Side-chain replacements in a minibinder against a Thermithiobacillus UPF0149 family protein

The surface covered by this binder, on a UPF0149 family protein from Thermithiobacillus, was formed by helical segments and an adjoining loop. It was largely nonpolar, with a glutamate, a lysine and a glutamine among the hydrophobic side chains. All structures and effects on binding described here were computed, and none was tested by experiment.

Target sequence: MAGDTLEKLSPLLLQADALAGPAETHGLLSGLAAGRQLPPVQDWLALVIGDSAPEEHPALVKQLAGLLIQISKDLAGENALSFQLLLPPDSAPLQDRVAALSDWCRGFLMGLRLSAPGKLPDDAREILRDFEAITQAGYDPELSEEAQEADFTELEEFVRMGVTLIHTELHEKEVPPPGTH

Starting binder, 69 residues: DFEEVEILAVLFGLSPEEAKKFYKAFKKLQAGGFSEDEIFTIFLQIYFNGKLDKLAEIVEEAIERRRRR

Structure prediction before any mutation:
């Protein structure tokens, strides 16, 4: 369950003085998993723990690697319905959940840039533009709480589905261009 | 248990040959009384300090130091 993962990951990140919180970290790992190849560990660990020495935080490193493996399995389609974003629970203030979704998308974009460098399919690029917009969006205290709650629910599902579609686009076997037979 | 070596293989980008060496080292340390967490810590130290070529030596030294305790 997402609550168990959040409870395990949060204190480990705090102990390491990590640059990224749990949502951004899970987003990063999801972007790494969605792309075509995994970059060297030192390239992405620094985005989570900054200047901290990874060997001084073995429990955190193990948790991150385990999460990456689990996300990869979920996205591969065997457990497609089981892929979920790591966000604060529904009981958390909406402002915190909105900020976490923004952090999540920022992490995803950073991770995907490392795991899928170069040209991306048009459909994936369109989804990623929407993820970028989410990183710029925020909670507005002047607007209806009820309306923003509904928007957040739709946006969370959009992001979840978008990740699975991007993974599918990037992991399908290449089909020869029409007319090359 | 293969789980810890699978994590290491993904994390470090190990070749099949390197994974076999880590698996042997894991079992040796386990037989020497090290817990899985202790073994994982040793392997992280080896990797991030650039000492993969000294894996066997470092494992033997760790086992010998434990025996002296």
């Amino acid at each position: 369950m997402a609550g168990d993962t959040l409870e395990k990951l949060s204190p480990l990140l705090l102990q390491a003085d990590a640059l990224a919180g749990p949502a951004e970290t899970h987003g990063l790992l999801s972007g790494l998993a969605a792309g075509r190849q995994l970059p060297p560990v030192q390239d992405w660990l620094a985005l989570v723990i900054g200047d901290s020495a990874p060997e001084e935080h073995p429990a955190l490193v193990k948790q991150l690697a385990g999460l990456l493996i689990q996300i990869s399995k979920d996205l591969a389609g065997e457990n497609a319905l089981s892929f979920q974003l790591l966000l604060p629970p529904d009981s958390a203030p909406l402002q915190d959940r909105v900020a976490a979704l923004s952090d999540w998308c920022r992490g995803f974009l950073m991770g995907l840039r490392l795991s899928a460098p170069g040209k991306l399919p048009d459909d994936a690029r369109e989804i990623l533009r929407d993820f970028e917009a989410i990183t710029q969006a925020g909670y507005d205290p002047e607007l209806s709480e009820e309306a923003q709650e509904a928007d957040f629910t739709e946006l969370e599902e959009f992001v979840r589905m978008g990740v699975t579609l991007i993974h599918t686009e990037l992991h399908e076997k290449e089909v020869p261009p029409p007319g090359t037979h | 248990d293969f789980e810890e070596v699978e994590i290491l293989a993904v994390l470090f980008g190990l070749s099949p040959e390197e994974a076999k060496k880590f698996y042997k080292a894991f079992k040796k340390l386990q037989a020497g009384g090290f817990s899985e967490d202790e073994i994982f810590t040793i392997f992280l130290q080896i990797y991030f300090n650039g000492k993969l070529d000294k894996l066997a030596e470092i494992v033997e030294e760790a086992i010998e130091r434990r025996r002296r305790r």

From the binder's first helix, Ile7, Val10 and Leu11 lay against the target between Val41 and Ile69. From its third helix, Phe40, Thr41, Leu44, Gln45, Tyr47 and Phe48 covered the target's Val41 and the stretch from Pro54 to Lys62. Binder residues Glu4 and Asp37 formed salt bridges with the target's Lys62, and Tyr47 hydrogen-bonded to its Gln42.

Each candidate was built on the best design so far, called the template, and compared with it. Replacements always refer to the binder and were carried forward only when the candidate became the new template.

1. For the binder carrying Leu11Tyr/Thr41Ile, predicted association with the target was strongly disfavored relative to the template. Leu11 had nestled among the target's Val41, Trp44, Val61 and Ala65, while Thr41 had rested on its Pro58. Both replacements added bulk, but the candidate could not be placed reliably on the target, and the pair alone could not show which was responsible.

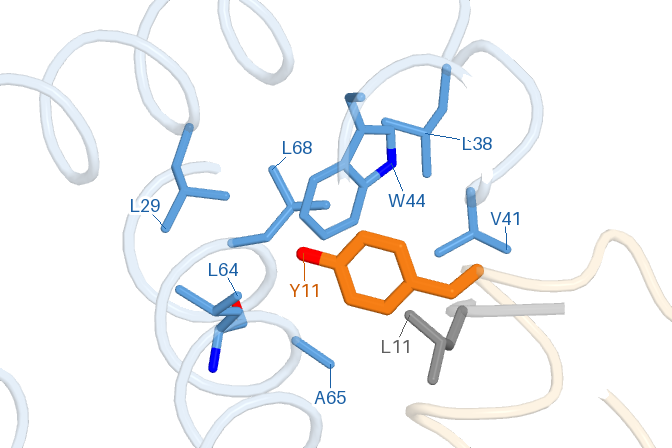
Leu11Tyr overlaid on the template's pose near target Val41, Trp44 and Ala65, with the old side chain gray, the new one orange and target residues blue. Here and below, any dashes link polar atoms that lie close in one sampled model; the text counts only contacts that most of the models share.

2. The modeled interface for Glu6Tyr/Asn49Tyr was worse than the template's. Two marginal positions gained contact, Tyr6 with the target's Ile69 and Tyr49 with its Glu55. However, binder Ile7 left the target's Lys62, and Leu11 left its Val61. The new rings at the rim may have come at the cost of a poorer fit in the center.

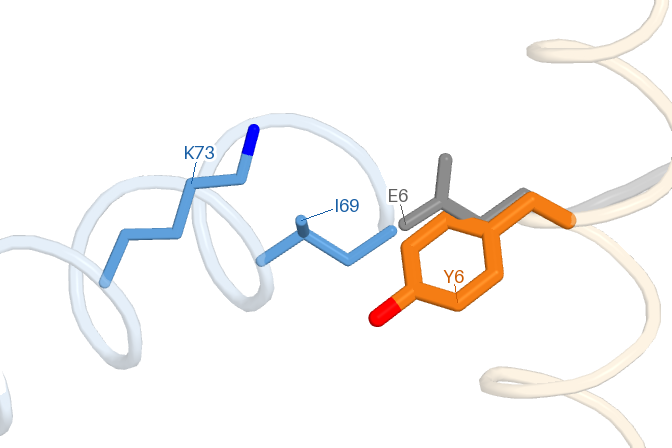
Glu6Tyr beside the target's Ile69 and Lys73.

3. Per the model, Glu4Gly/Phe48Tyr sharply lowered affinity. Gly4 gave up the salt bridge to the target's Lys62, while Tyr48 kept Phe48's contact with target Pro54 but lost that with Val41. Binder Ile7 moved from the target's Lys62 to Ala65, and Leu11 lost its hold on Val61. Glycine tends to destabilize helices, and a hydroxyl can be costly on a nonpolar surface, so either replacement could have contributed.

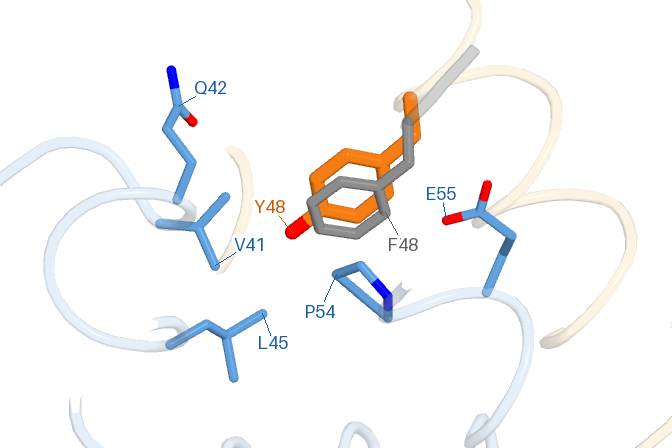
Phe48Tyr with the target's Val41, Leu45, Pro54 and Glu55.

4. Phe40Glu amounted to a large predicted setback. The ring of Phe40 had lain across the target's Pro58 and Lys62, and with glutamate no dependable binding arrangement emerged. Although an acid next to a lysine might look attractive, this position probably needed to cover the proline ring and the hydrocarbon stem of the lysine.

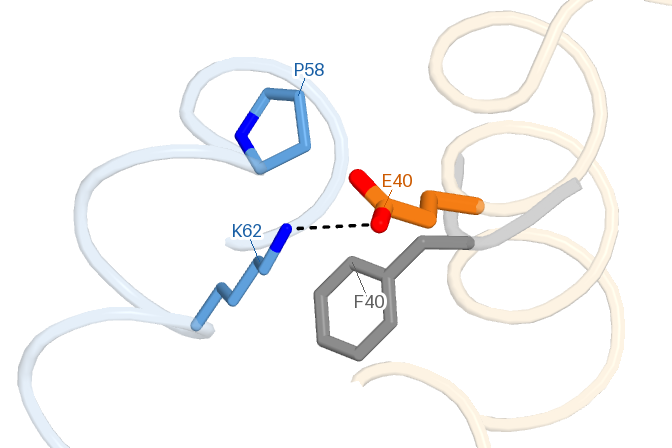
Phe40Glu near the target's Pro58 and Lys62.

5. For the Val10Glu/Phe40Leu variant, the expected strength of binding shrank greatly. Val10 had touched the target's Ile69, and Phe40 its Pro58 and Lys62; the candidate's position on the target was too uncertain to give new contacts. Setting a charge against isoleucine was a plausible penalty, but its effect could not be separated from that of the leucine.

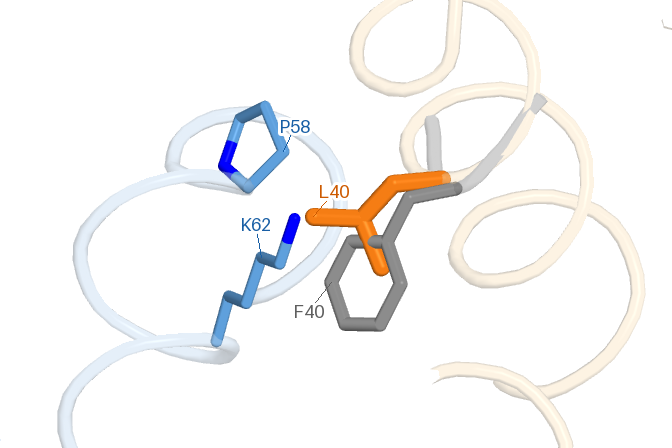
Phe40Leu overlaid on the template's pose, with target Pro58 and Lys62.

6. Predicted binding under Leu11Tyr alone was severely impaired. Tyrosine kept the leucine's partners on the target, Val41, Trp44, Val61 and Ala65, and also reached Leu68, while binder Phe12 met target Val41. Yet binder Glu4 and Ile7 no longer lay against the target's Lys62. The larger ring may have levered the first helix out of position. This replacement was enough to account for the result of candidate 1.

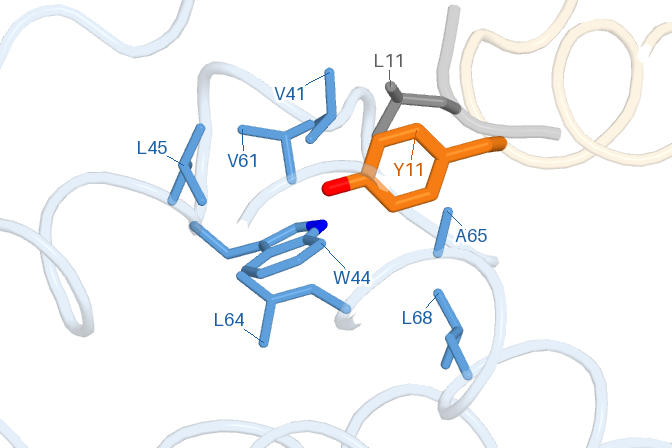
Leu11Tyr among the target's Val41, Trp44, Val61, Ala65 and Leu68.

7. With Leu11Lys/Phe40Leu, the computed association was far less favorable than the template's. No trustworthy complex was obtained. Lysine would have carried a charge into the hydrophobic hollow around the target's Val41 and Trp44, a likely liability. Leucine at position 40 again had a disruptive-looking companion, so its own effect stayed unknown.

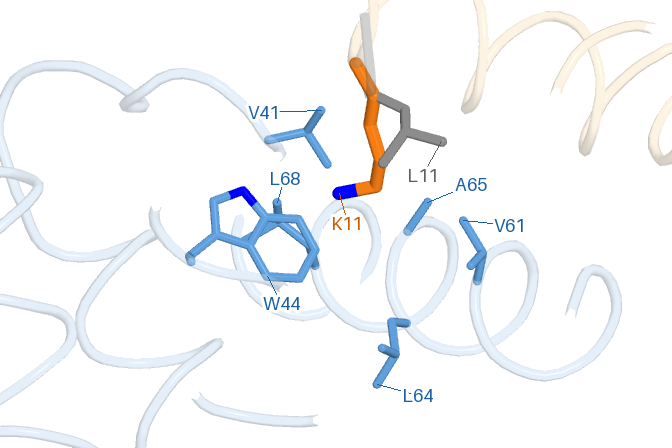
Leu11Lys overlaid on the template's pose, near target Val41, Trp44, Val61 and Ala65.

8. The predicted interface for Phe40Gln was much worse than that of the template. As with glutamate, the model found no convincing way to seat the binder. Since glutamine is neutral, charge alone was unlikely to explain candidate 4. Both results pointed to the loss of nonpolar cover over the target's Pro58 and Lys62.

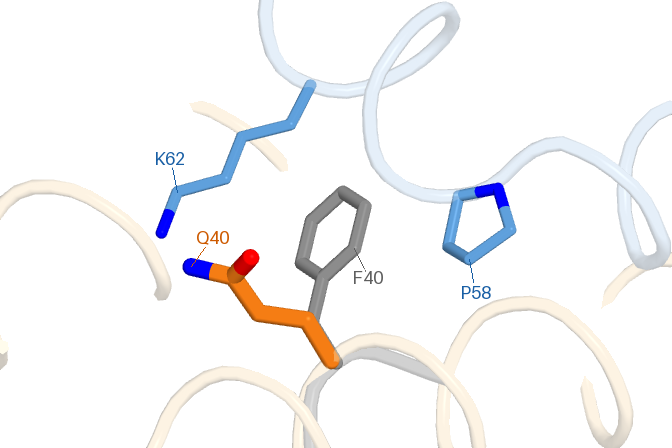
Phe40Gln overlaid on the template's pose, beside target Pro58 and Lys62.

9. According to the model, Leu44Tyr greatly reduced affinity. Leu44 had fitted against the target's Glu55, Pro58 and Val61, whereas the tyrosine variant had no well-defined placement. A long, rigid ring with a polar tip may have been too much for this space in the middle of the interface.

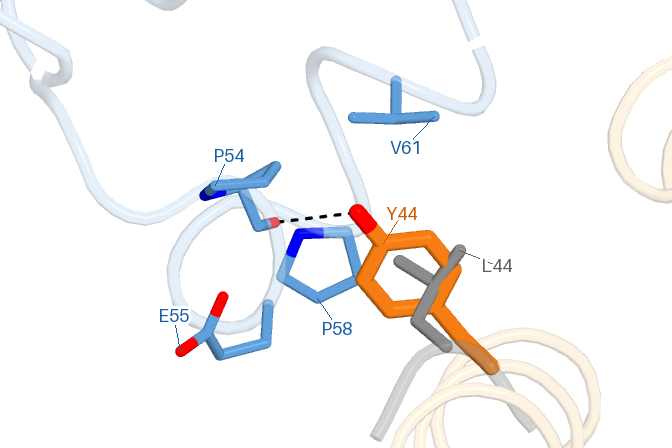
Leu44Tyr with the target's Pro54, Glu55, Pro58 and Val61.

10. Glu6Ala/Leu44His came out as a predicted setback. Ala6 made no lasting contact, while His44 kept the leucine's partners and added a hydrogen bond to the backbone of target Pro54. Binder Val10 reached target Leu38, Phe12 reached Val41, and Leu11 formed a backbone hydrogen bond with that valine. Meanwhile, binder Glu4 and Ile7 both left the target's Lys62. The first helix seemed to have shifted without net benefit, though neither replacement could be singled out.

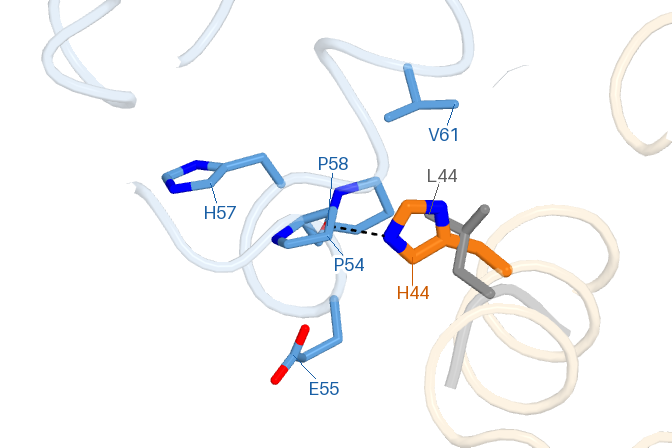
Leu44His near the target's Pro54, Glu55, Pro58 and Val61.

11. For the Phe48Glu variant, modeled binding weakened. Glu48 still touched the target's Pro54, but lost Val41 and sat close to the like-charged Glu55. Binder Glu36 took over Asp37's salt bridge to target Lys62, while Leu11 lost target Trp44 and Phe40 lost Pro58. Repulsion and reduced hydrophobic cover probably both played a part.

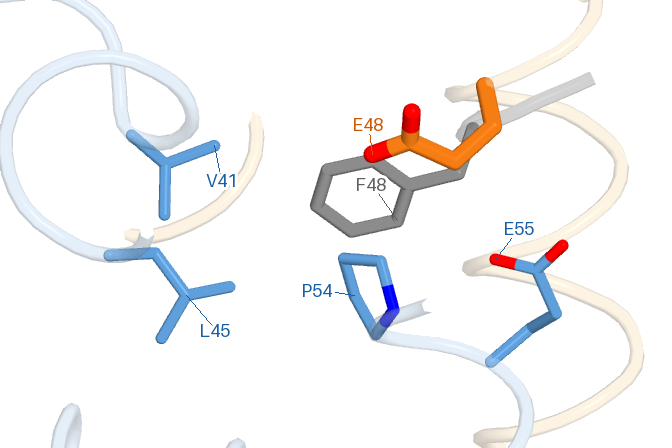
Phe48Glu with the target's Val41, Pro54 and Glu55.

12. Under Asp37Leu, computed binding was badly impaired. Asp37 had formed a salt bridge with the target's Lys62, which leucine could not do, and the candidate could not be positioned with any certainty. An acid on this part of the third helix may have helped to orient the binder.

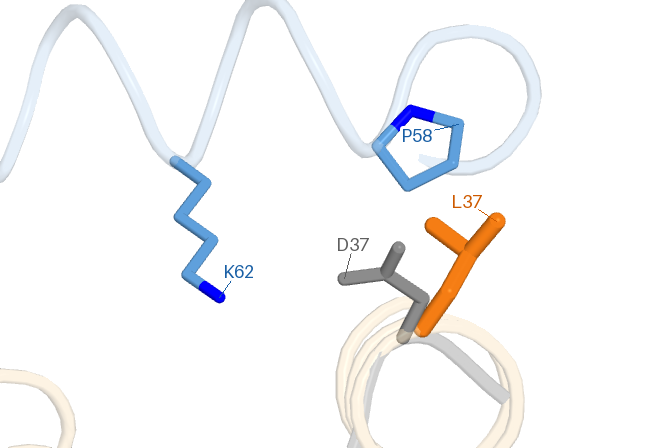
Asp37Leu overlaid on the template's pose, near target Pro58 and Lys62.

13. For the binder carrying Gly13Gln, predicted association was favored over the template. Gly13, in the loop after the first helix, had made no lasting contact. Glutamine hydrogen-bonded to the backbone of the target's Leu38 and Pro39, although binder Leu11 lost touch with target Val61. Loops often leave backbone groups free to accept a partner, and engaging them probably explained the gain. This candidate became the template.

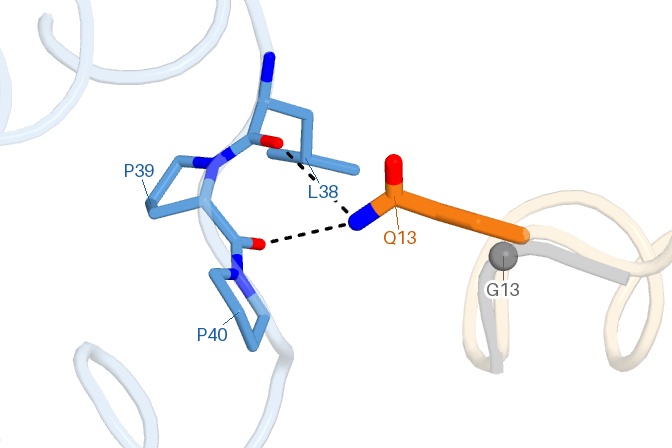
Gly13Gln beside the target's Leu38, Pro39 and Pro40.

14. The modeled interface for Glu4Val was better than the template's. Valine surrendered the salt bridge to target Lys62 and made no persistent contact itself. Instead, binder Phe2 settled onto the target's Gly66, Ile69 and Gln70, while Tyr47 lost its hydrogen bond to target Gln42. The benefit therefore seemed indirect. The salt bridge had proved dispensable, making its loss an unlikely sole explanation for candidate 3. Val4 joined Gln13 in the template.

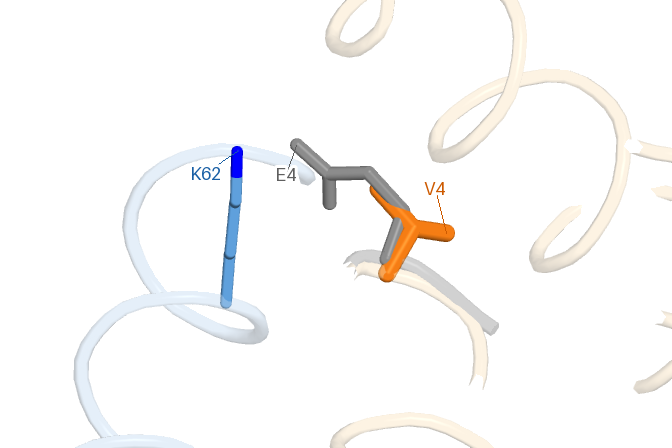
Glu4Val with the target's Lys62.

15. Per the model, Ile7Gln lowered affinity. In the current template Ile7 touched the target's Lys62; glutamine also reached Ala65 and Ile69, and binder Glu6 met Ile69 too. However, binder Phe2 came away from the target's Gly66, Ile69 and Gln70. A polar amide was probably a poorer match for this mostly nonpolar surface, despite its wider reach, and Ile7 was kept.

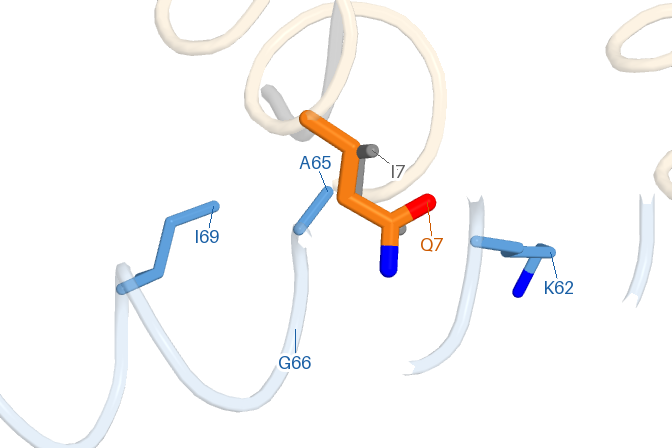
Ile7Gln near the target's Lys62, Ala65, Gly66 and Ile69.

16. Glu36Phe was a setback in the prediction. Glu36 had only grazed the target's Lys62, and phenylalanine lay more fully against it. But binder Ile7 lost that lysine, and Phe2 lost the target's Gln70 and Lys73. The ring may have competed with Ile7 while removing a helpful negative charge. The template stayed unchanged.

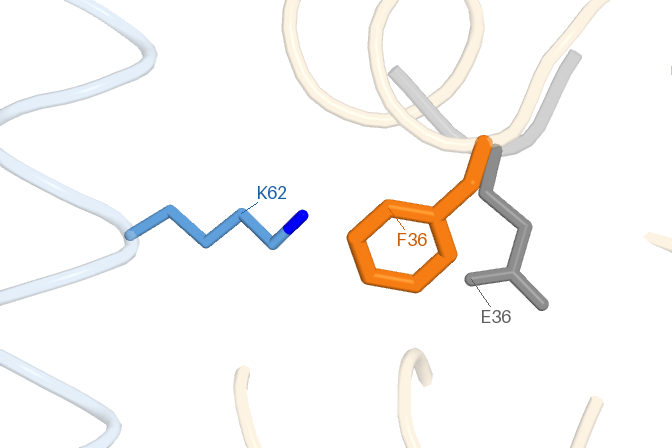
Glu36Phe beside the target's Lys62.

17. For the Phe40Ile/Ala62Glu variant, the predicted strength of binding grew. Ile40 preserved the nonpolar cover of the target's Pro58 and Lys62, giving up a contact that Phe40 had made with Val61 in this template. Binder position 62, in the fourth helix, stayed clear of the target as either residue. Binder Glu36 now leaned on target Lys62 and formed a salt bridge with it, Ile7 gained target Ala65, and Phe2 left Gly66, Ile69 and Gln70. The smaller side chain may have let its neighbors settle, but neither replacement was tested alone. Both were carried forward.

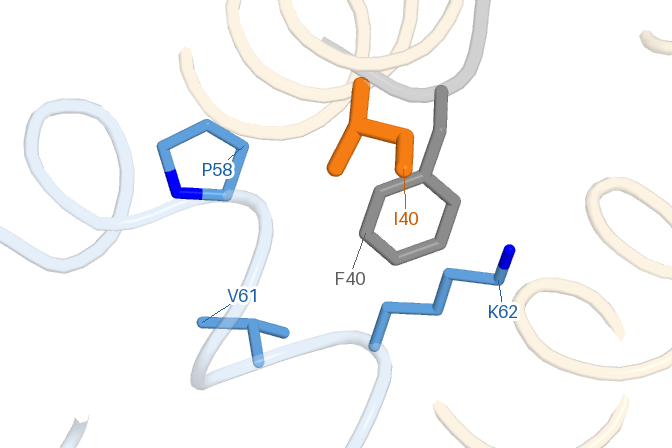
Phe40Ile with the target's Pro58, Val61 and Lys62.

The best design overall was candidate 17, carrying Glu4Val/Gly13Gln/Phe40Ile/Ala62Glu. Its interface was modeled with confidence, and it was predicted to bind far better than the starting design.

Final binder: DFEVVEILAVLFQLSPEEAKKFYKAFKKLQAGGFSEDEIITIFLQIYFNGKLDKLAEIVEEEIERRRRR

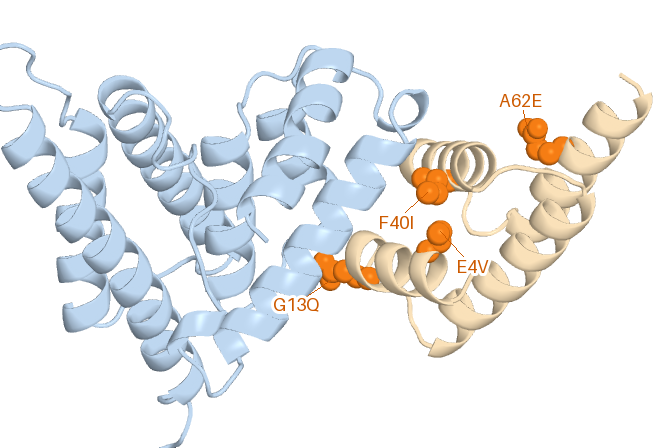
The whole final complex, with the target pale blue, the binder pale orange and the side chains that differ from the start as orange spheres.

Taken together, the predictions favored a binder with a compact hydrophobic center. Leu11 suited the hollow at the target's Val41, Trp44 and Ala65, and Leu44 the space by its Glu55 and Val61. Position 40 called for nonpolar cover of target Pro58 and Lys62, supplied by phenylalanine or, alongside Ala62Glu, isoleucine. Binder Ile7 and Val10 covered the target's Ile69, and Phe48 its Val41, Leu45 and Pro54.

Around that center, the predictions favored polar groups with definite partners: Gln13 for the backbone of the target's loop, and acids at binder positions 36 and 37 near target Lys62, with Glu36 holding the final salt bridge. The final model also had hydrogen bonds from binder Thr41 to the backbone of target Glu55 and from Tyr47 to target Gln42. Position 4 needed no acid.

The predictions argued against tyrosine at binder positions 11 and 44, polar side chains at 7 and 40, an acid at 48 next to the target's Glu55, and hydrophobic replacements for the acids at 36 and 37. Extra contact at one position was a poor guide, since it often came with losses elsewhere along the interface.